Revising a minibinder against ribonuclease P protein subunit p14

The starting design is a 66-residue minibinder whose two helices lie against a largely helical face of ribonuclease P protein subunit p14, from Boreoeutheria. Nothing here is measured in an experiment: the structures and the effects on binding are all computed predictions.

Target sequence: MPTSAATYERIVYKNFSEYHYMKVCLEFQDHGVGLNVAQFKQLLVSALKDLFGEVGAALPVDVLTYEEKTSSAILRVCSSGMVRLWSSLTLLGSYKGKKCACRVIQVSPFLLALSGNSRELVLD

Starting binder sequence: DSPGPSSEEERERELEEEYRELKEEFRELMEELDNEMGEEEAEVSARRFLELIARADKIQERILNQ

Predicted structure:
């Protein structure tokens, strides 16, 4: 039988992650444009739909944090949807007729890895 | 939209076309990823994905620097 320490290591360190976390930053060409959290969520759905259609729009994405001042967010998505979300955000070139980019800054199966500079993260 | 006097309109059209081409390449790649594949094929697909992401990142920089 495996020891409890070995079992703990498999669960904690070798765990197949159910989720991936993404740190992203939204920027519009027109610096006066900003979105609230509801609009940002709509932008995410629009980006997924634009690339993958209604199947993409059905991908659940959790917005764990959104900072309006910086247009920065921490997103959570099932691990099988990580490639689709990453692709859709990176290929986003405009929203409602305004040129923009959603930059994927970091992707990790561990939320704390995104806080490698924890003083900069603001979590709900 | 005529290829007339506005270079910004032409630049915008070029960006849209590059995005369209990249979107098609991403969709083709995702169809491959939906199929069962071996370890070597998965590695090739992952490398291709990162290459496409790098191309898209450069377009994002162009959008932000206009």
């Amino acid at each position: 039988m495996p020891t409890s320490a070995a079992t703990y290591e498999r669960i904690v360190y070798k765990n197949f992650s159910e989720y991936h976390y993404m740190k992203v930053c939204l920027e519009f060409q027109d610096h006066g444009v900003g979105l609230n959290v509801a609009q940002f969520k709509q932008l995410l759905v629009s980006a997924l739909k634009d690339l993958f259609g209604e199947v993409g729009a059905a991908l659940p994405v959790d917005v764990l944090t959104y900072e309006e001042k910086t247009s920065s967010a921490i997103l959570r998505v099932c691990s099988s949807g990580m490639v689709r979300l990453w692709s859709s955000l990176t290929l986003l070139g405009s929203y409602k007729g305004k040129k923009c980019a959603c930059r994927v800054i970091q992707v990790s199966p561990f939320l704390l890895a995104l806080s490698g500079n924890s003083r900069e993260l603001v979590l709900d | 939209d005529s290829p007339g006097p506005s270079s910004e309109e032409e630049r915008e059209r070029e960006l849209e076309e590059e995005y369209r081409e990249l979107k098609e390449e991403f969709r083709e790649l995702m169809e491959e990823l939906d199929n069962e594949m071996g370890e070597e094929e998965a590695e090739v697909s992952a490398r291709r994905f990162l290459e496409l992401i790098a191309r898209a990142d450069k377009i994002q920089e162009r959008i932000l620097n206009q």

On the binder's first helix, Y19, L22 and F26 gather around target L91. Binder K23, R27 and M30 cover the target's D50–F52 stretch, and binder D34 forms a salt bridge with target R84. On the second helix, F49 and I53 rest on target W86, while Q60 hydrogen-bonds to the target's backbone. Each design makes replacements in the binder and is compared with the baseline, the best design so far.

The first design is L22H+I63V. In the baseline, L22 lies against target L91, and I63 against target G93 and K99. The pair is predicted to impair binding severely. No reliable bound arrangement emerges, so there are no new contacts to inspect. A polar histidine may be a poor partner for the target's leucine, though the shorter valine could also contribute.

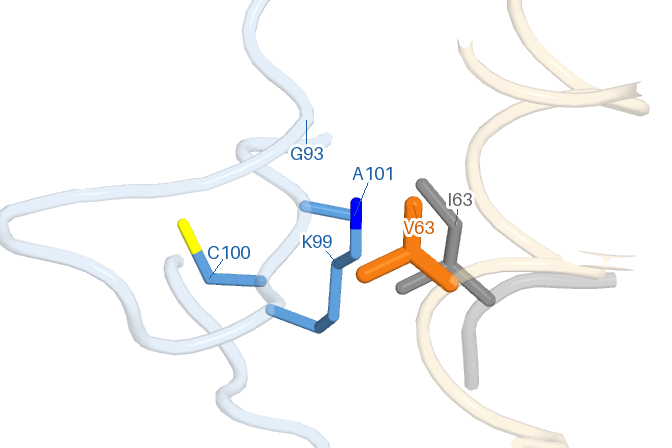
I63V overlaid on the baseline pose near target G93, K99, C100 and A101, with the old side chain gray, the new one orange and target residues blue. The close-ups each come from a single predicted structure, whose polar contacts are dashed; the text counts only contacts that most of the models share.

D34S+I53L alters the salt bridge to target R84 and the isoleucine resting on target W86 and T90. The predicted effect is negative. L53 keeps both neighbors and binder Y19 gains a hydrogen bond to the backbone of target G93, but S34 finds no lasting partner. The lost charge pair is the likelier cause, although the two replacements are not separated.

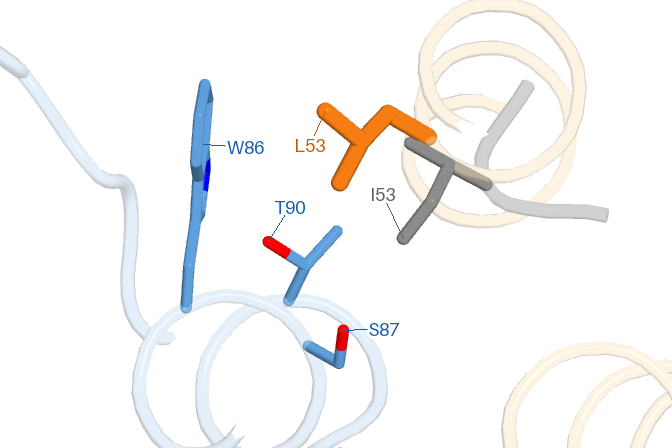
I53L beside target W86, S87 and T90.

I63R puts a long, charged side chain where isoleucine meets target G93 and K99. This is predicted to improve binding, and the design becomes the baseline. R63 only grazes target Q29, G93 and K99, but its neighbors adjust. Binder L64 reaches target K99, and binder Q60 trades a backbone hydrogen bond at target C102 for one at L92, while it and binder A56 stop packing against target T90. The benefit may lie in this resettling, since arginine itself adds little contact.

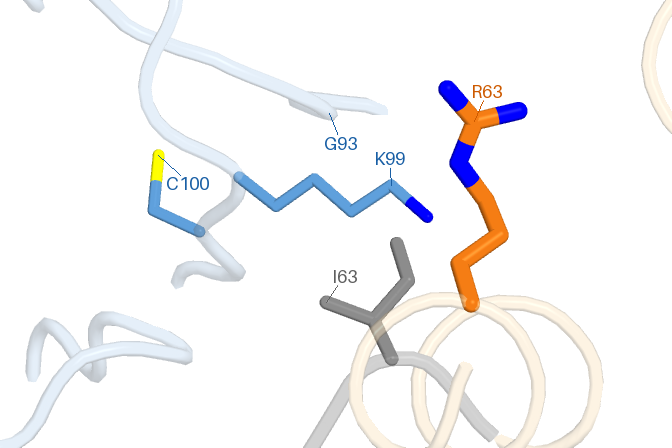
I63R with target G93, K99 and C100.

In K23M+E61R, the original lysine pairs with target D50 and leans on target L51, while the glutamate has no consistent contact. A large improvement in binding is predicted, and both replacements are carried forward. M23 gives up the salt bridge but stays on target L51, which binder F26 now reaches too. Binder A56 regains target T90, and binder Q60 packs against target L91, though it and binder Y19 lose backbone hydrogen bonds. R61 sits near target R103, a like charge that would ordinarily repel it. Better nonpolar packing around target L51 is a plausible explanation, but neither replacement is tested alone.

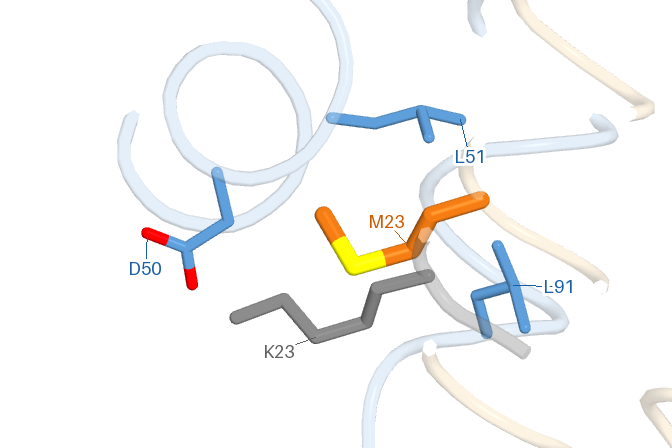
K23M with target D50, L51 and L91.

F49L+I53F moves an aromatic ring along the second helix, from F49, which touches target V83 and W86, to the place of I53, on target W86 and T90. The predicted effect is strongly negative. L49 keeps only target V83, F53 spreads onto target S87, and the whole binder shifts. Binder Q60 gains backbone hydrogen bonds, but binder F26 leaves target L91 and binder R27 loses contacts with target D50 and L51. The surface around target W86 seems to need the original arrangement of large and medium side chains.

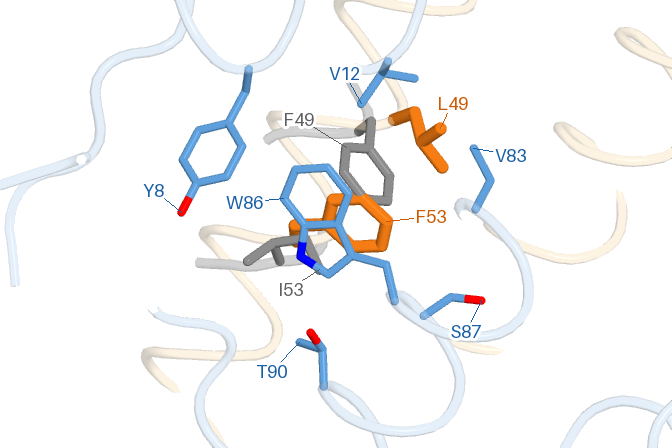
F49L+I53F among target Y8, V12, V83, W86, S87 and T90.

R27M+I53F combines the same replacement over target W86 and T90 with a change to R27, which hydrogen-bonds to the backbone of target D50 and L51 and lies against L51 and F52. This design is predicted to impair binding greatly, and it yields no dependable pose. Methionine cannot make arginine's side-chain hydrogen bonds, and phenylalanine may crowd position 53. Its presence in both of these designs casts suspicion on I53F without isolating it.

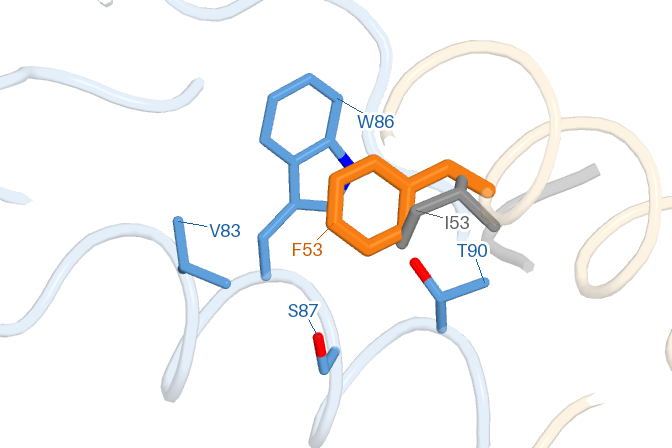
I53F next to target V83, W86, S87 and T90.

M30A+R62E shortens a methionine that touches target F52, V83 and R84, and reverses the charge of a residue with no regular target partner. The predicted effect is positive, making this the new baseline. A30 still meets target F52 and R84, and E62 stays out of contact. The contacts do not explain the gain. Alanine may fit more easily and favors a helix, or glutamate may balance the neighboring binder arginines.

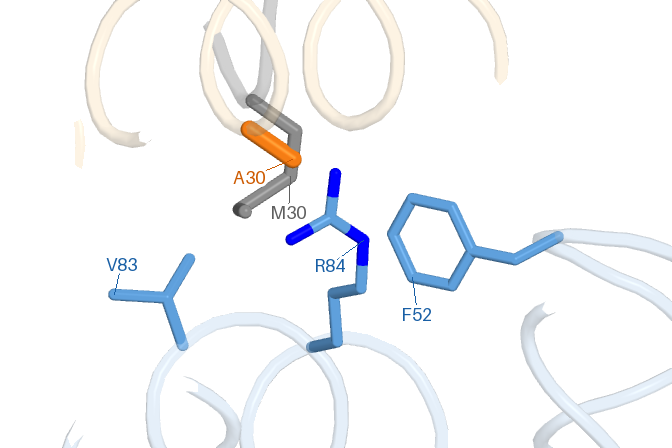
M30A facing target F52, V83 and R84.

Y19R+Q60T changes two neighbors of target L91: Y19 rests on it, and Q60 bonds to its backbone while touching it and L92. Predicted binding is essentially unchanged, so the baseline stays. R19 hydrogen-bonds to the backbone of target L91, and T60 bonds to that of target T90 and touches A101. Binder F26 loses target L51. The new polar contacts apparently make up for those surrendered.

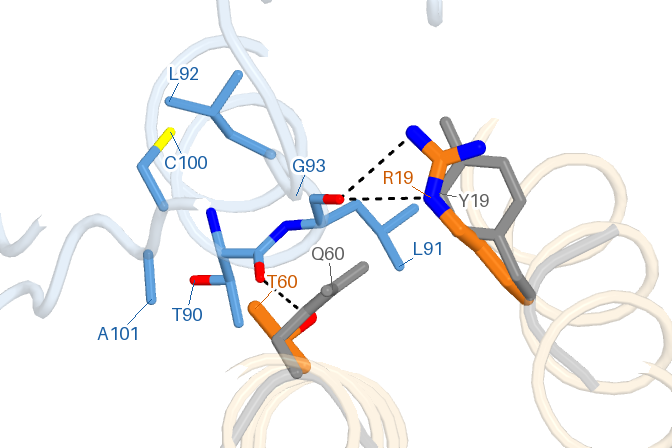
Y19R+Q60T around target T90, L91, L92, G93, C100 and A101.

Y19R alone replaces just the tyrosine lying on target L91. Its predicted effect is neutral. R19 again finds that residue's backbone, and binder Q60 and R63 add backbone hydrogen bonds at target L92 and G93. Meanwhile binder F26 and A56 part from target L51 and T90, respectively. Extra hydrogen bonds may bring no net benefit when packing is lost in exchange.

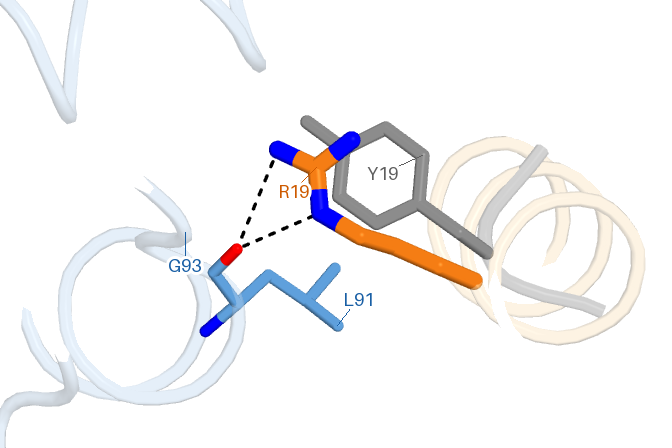
Y19R beside target L91 and G93.

A56G removes the methyl group that sits against target T90 and L91. No appreciable change in binding is predicted. G56 only brushes those residues, which suggests that the methyl contributes little.

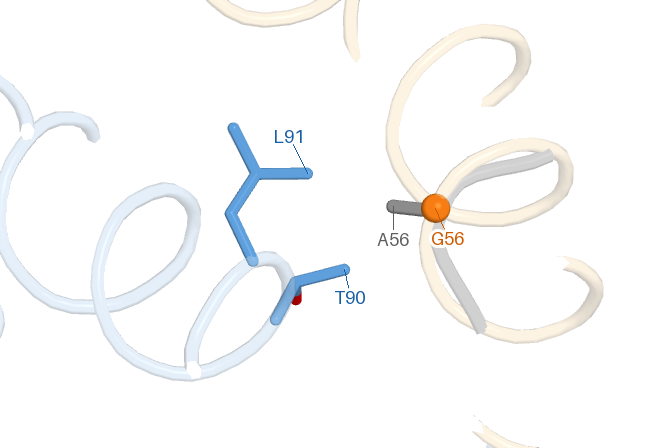
A56G opposite target T90 and L91.

L22P+Q60L replaces the leucine touching target L91 and the glutamine that bonds to its backbone and contacts L92. Here the predicted effect is large and negative. P22 has no stable contact, and L60 merely skims target T90, L92, G93 and A101. Binder F26 and A56 also lose packing, despite new contacts from binder E12 and R63 to target K99. Proline probably disturbs the first helix, and leucine at 60 cannot form a side-chain hydrogen bond. As with L22H, losing L22 may itself be costly.

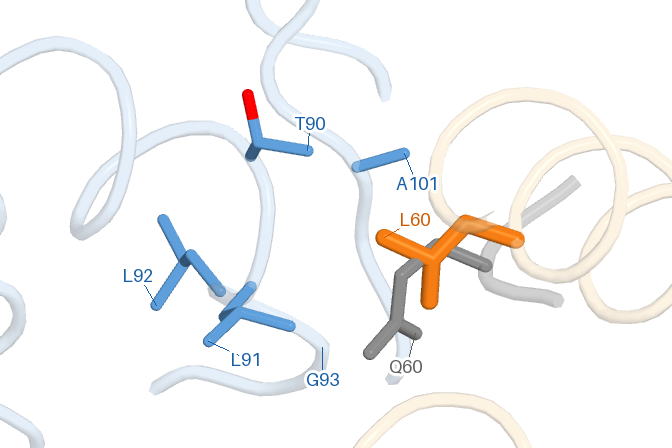
Q60L near target T90, L91, L92, G93 and A101.

N35Q+L50H changes a binder loop residue with no persistent contact and a leucine lying on target W86. The design is predicted to bind about as well as the baseline. Q35 remains unengaged, and H50 takes over the contact, perhaps because its ring can also lie against tryptophan.

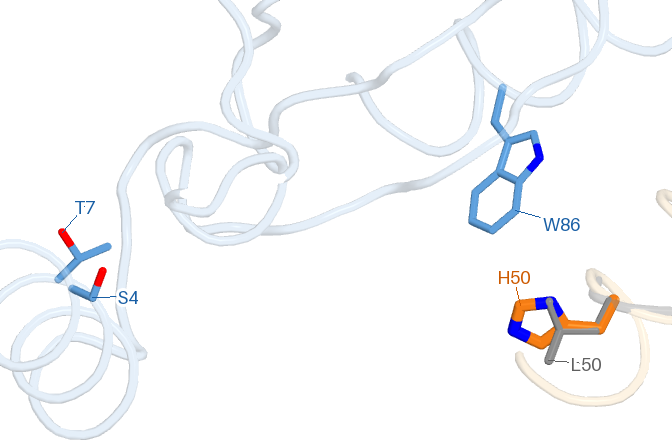
L50H with target S4, T7 and W86.

L50H by itself replaces that same leucine on target W86. Again the predicted effect is negligible. This time histidine hardly reaches the tryptophan, and binder F26 loses target L51, so close packing at position 50 appears dispensable.

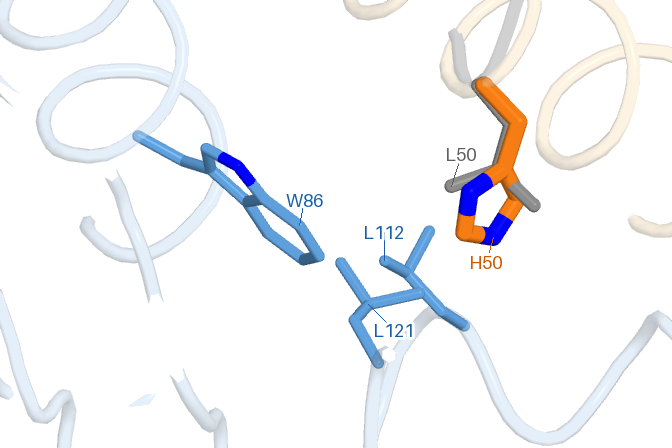
L50H near target W86, L112 and L121, with the old binder overlaid on the new pose.

A46F+R63K enlarges an alanine that meets target Y8 and I11, and swaps the arginine grazing target Q29, G93 and K99 for lysine. The pair is predicted neither to improve nor to impair binding. F46 contacts target Y13 and M82 instead, K63 remains peripheral, and binder F26 loses target L51. The ring seems to exchange one patch for another, while lysine preserves the charge at 63.

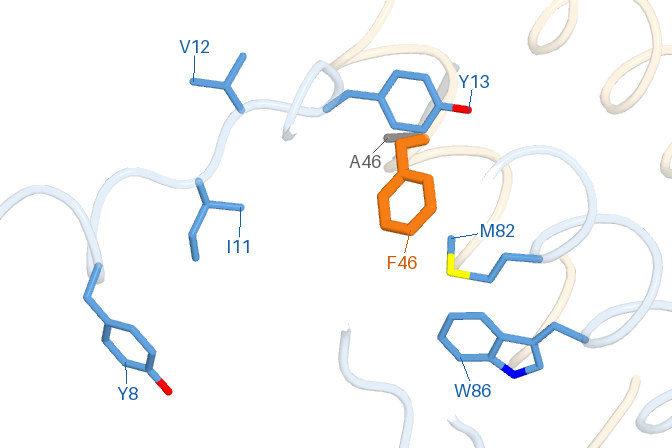
A46F among target Y8, I11, V12, Y13, M82 and W86.

Q66N shortens the binder's terminal residue, which lightly touches target Q29 and K99. Predicted binding stays level. N66 makes a backbone hydrogen bond with target Q29, probably worth little at a mobile chain end.

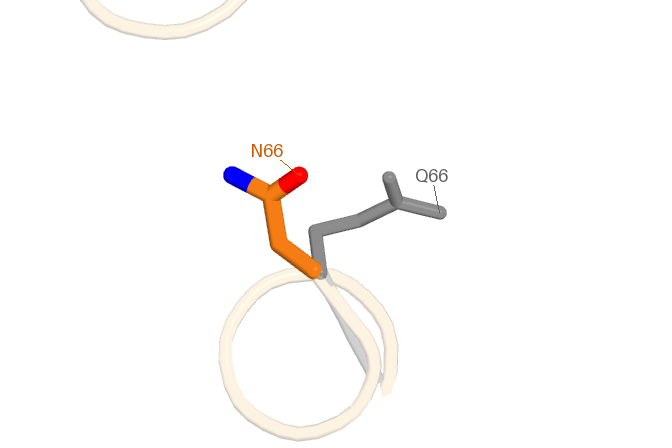
Q66N, with no target residue close enough to be drawn.

D57A removes a negative charge in slight contact with target T90. The predicted effect is neutral. Alanine keeps the same faint contact, implying that the carboxylate does little for the interface.

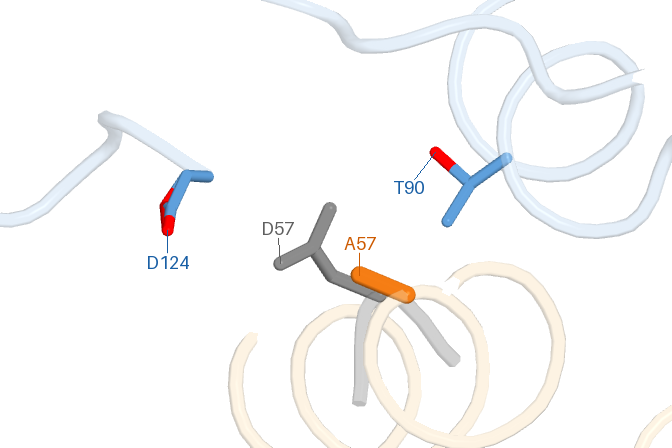
D57A with target T90 and D124.

E39F+A56E replaces a glutamate that skims target Y13 and the alanine nestled against target T90 and L91. Binding is predicted to be severely impaired, and no trustworthy pose is found. Glutamate at 56 would force a larger, charged group into a close contact, which could explain why glycine is tolerated there while this design is not. A contribution from E39F cannot be excluded.

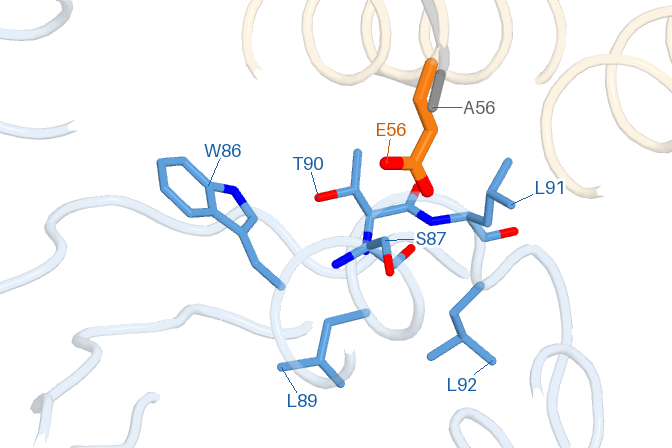
A56E overlaid on the baseline pose, with target W86, S87, L89, T90, L91 and L92.

The best design overall is K23M+M30A+E61R+R62E+I63R. It is predicted to improve binding greatly over the start, and its interface is modelled with confidence.

Final binder sequence: DSPGPSSEEERERELEEEYRELMEEFRELAEELDNEMGEEEAEVSARRFLELIARADKIQRERLNQ

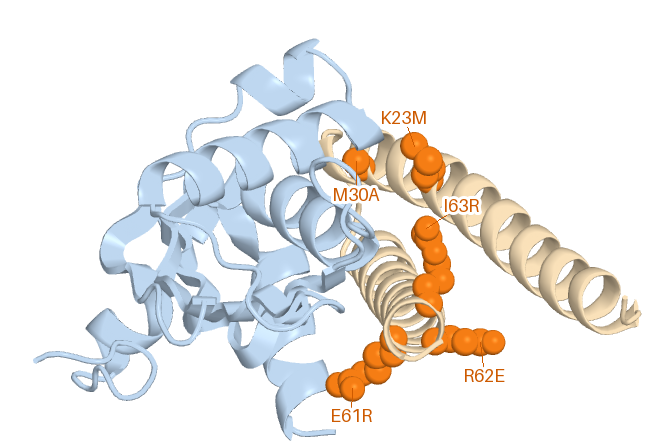
The final complex, with the target pale blue, the binder pale orange and the side chains that differ from the start as orange spheres.

Against this target, the predictions favor nonpolar cover for target L51, L91 and W86. Binder L22, M23 and F26 supply it on the first helix, and aromatic F49 and medium-sized I53 on the second. They also favor small side chains at binder positions 30 and 56, arginine at 27 to reach the backbone around target L51, and an acid at 34 opposite target R84. Binder position 60 appears to suit a hydrogen-bonding side chain, and 63 a long, basic one, while 19, 46, 50, 57 and 66 accept the alternatives tried.

The predictions argue against histidine or proline at binder position 22, a bulky ring at 53, a larger charged residue at 56, and removing the polar groups at 27 or 34. These cautions, like the preferences at 23 and 30, rest on paired replacements, so they are less certain for any one residue than for the combination.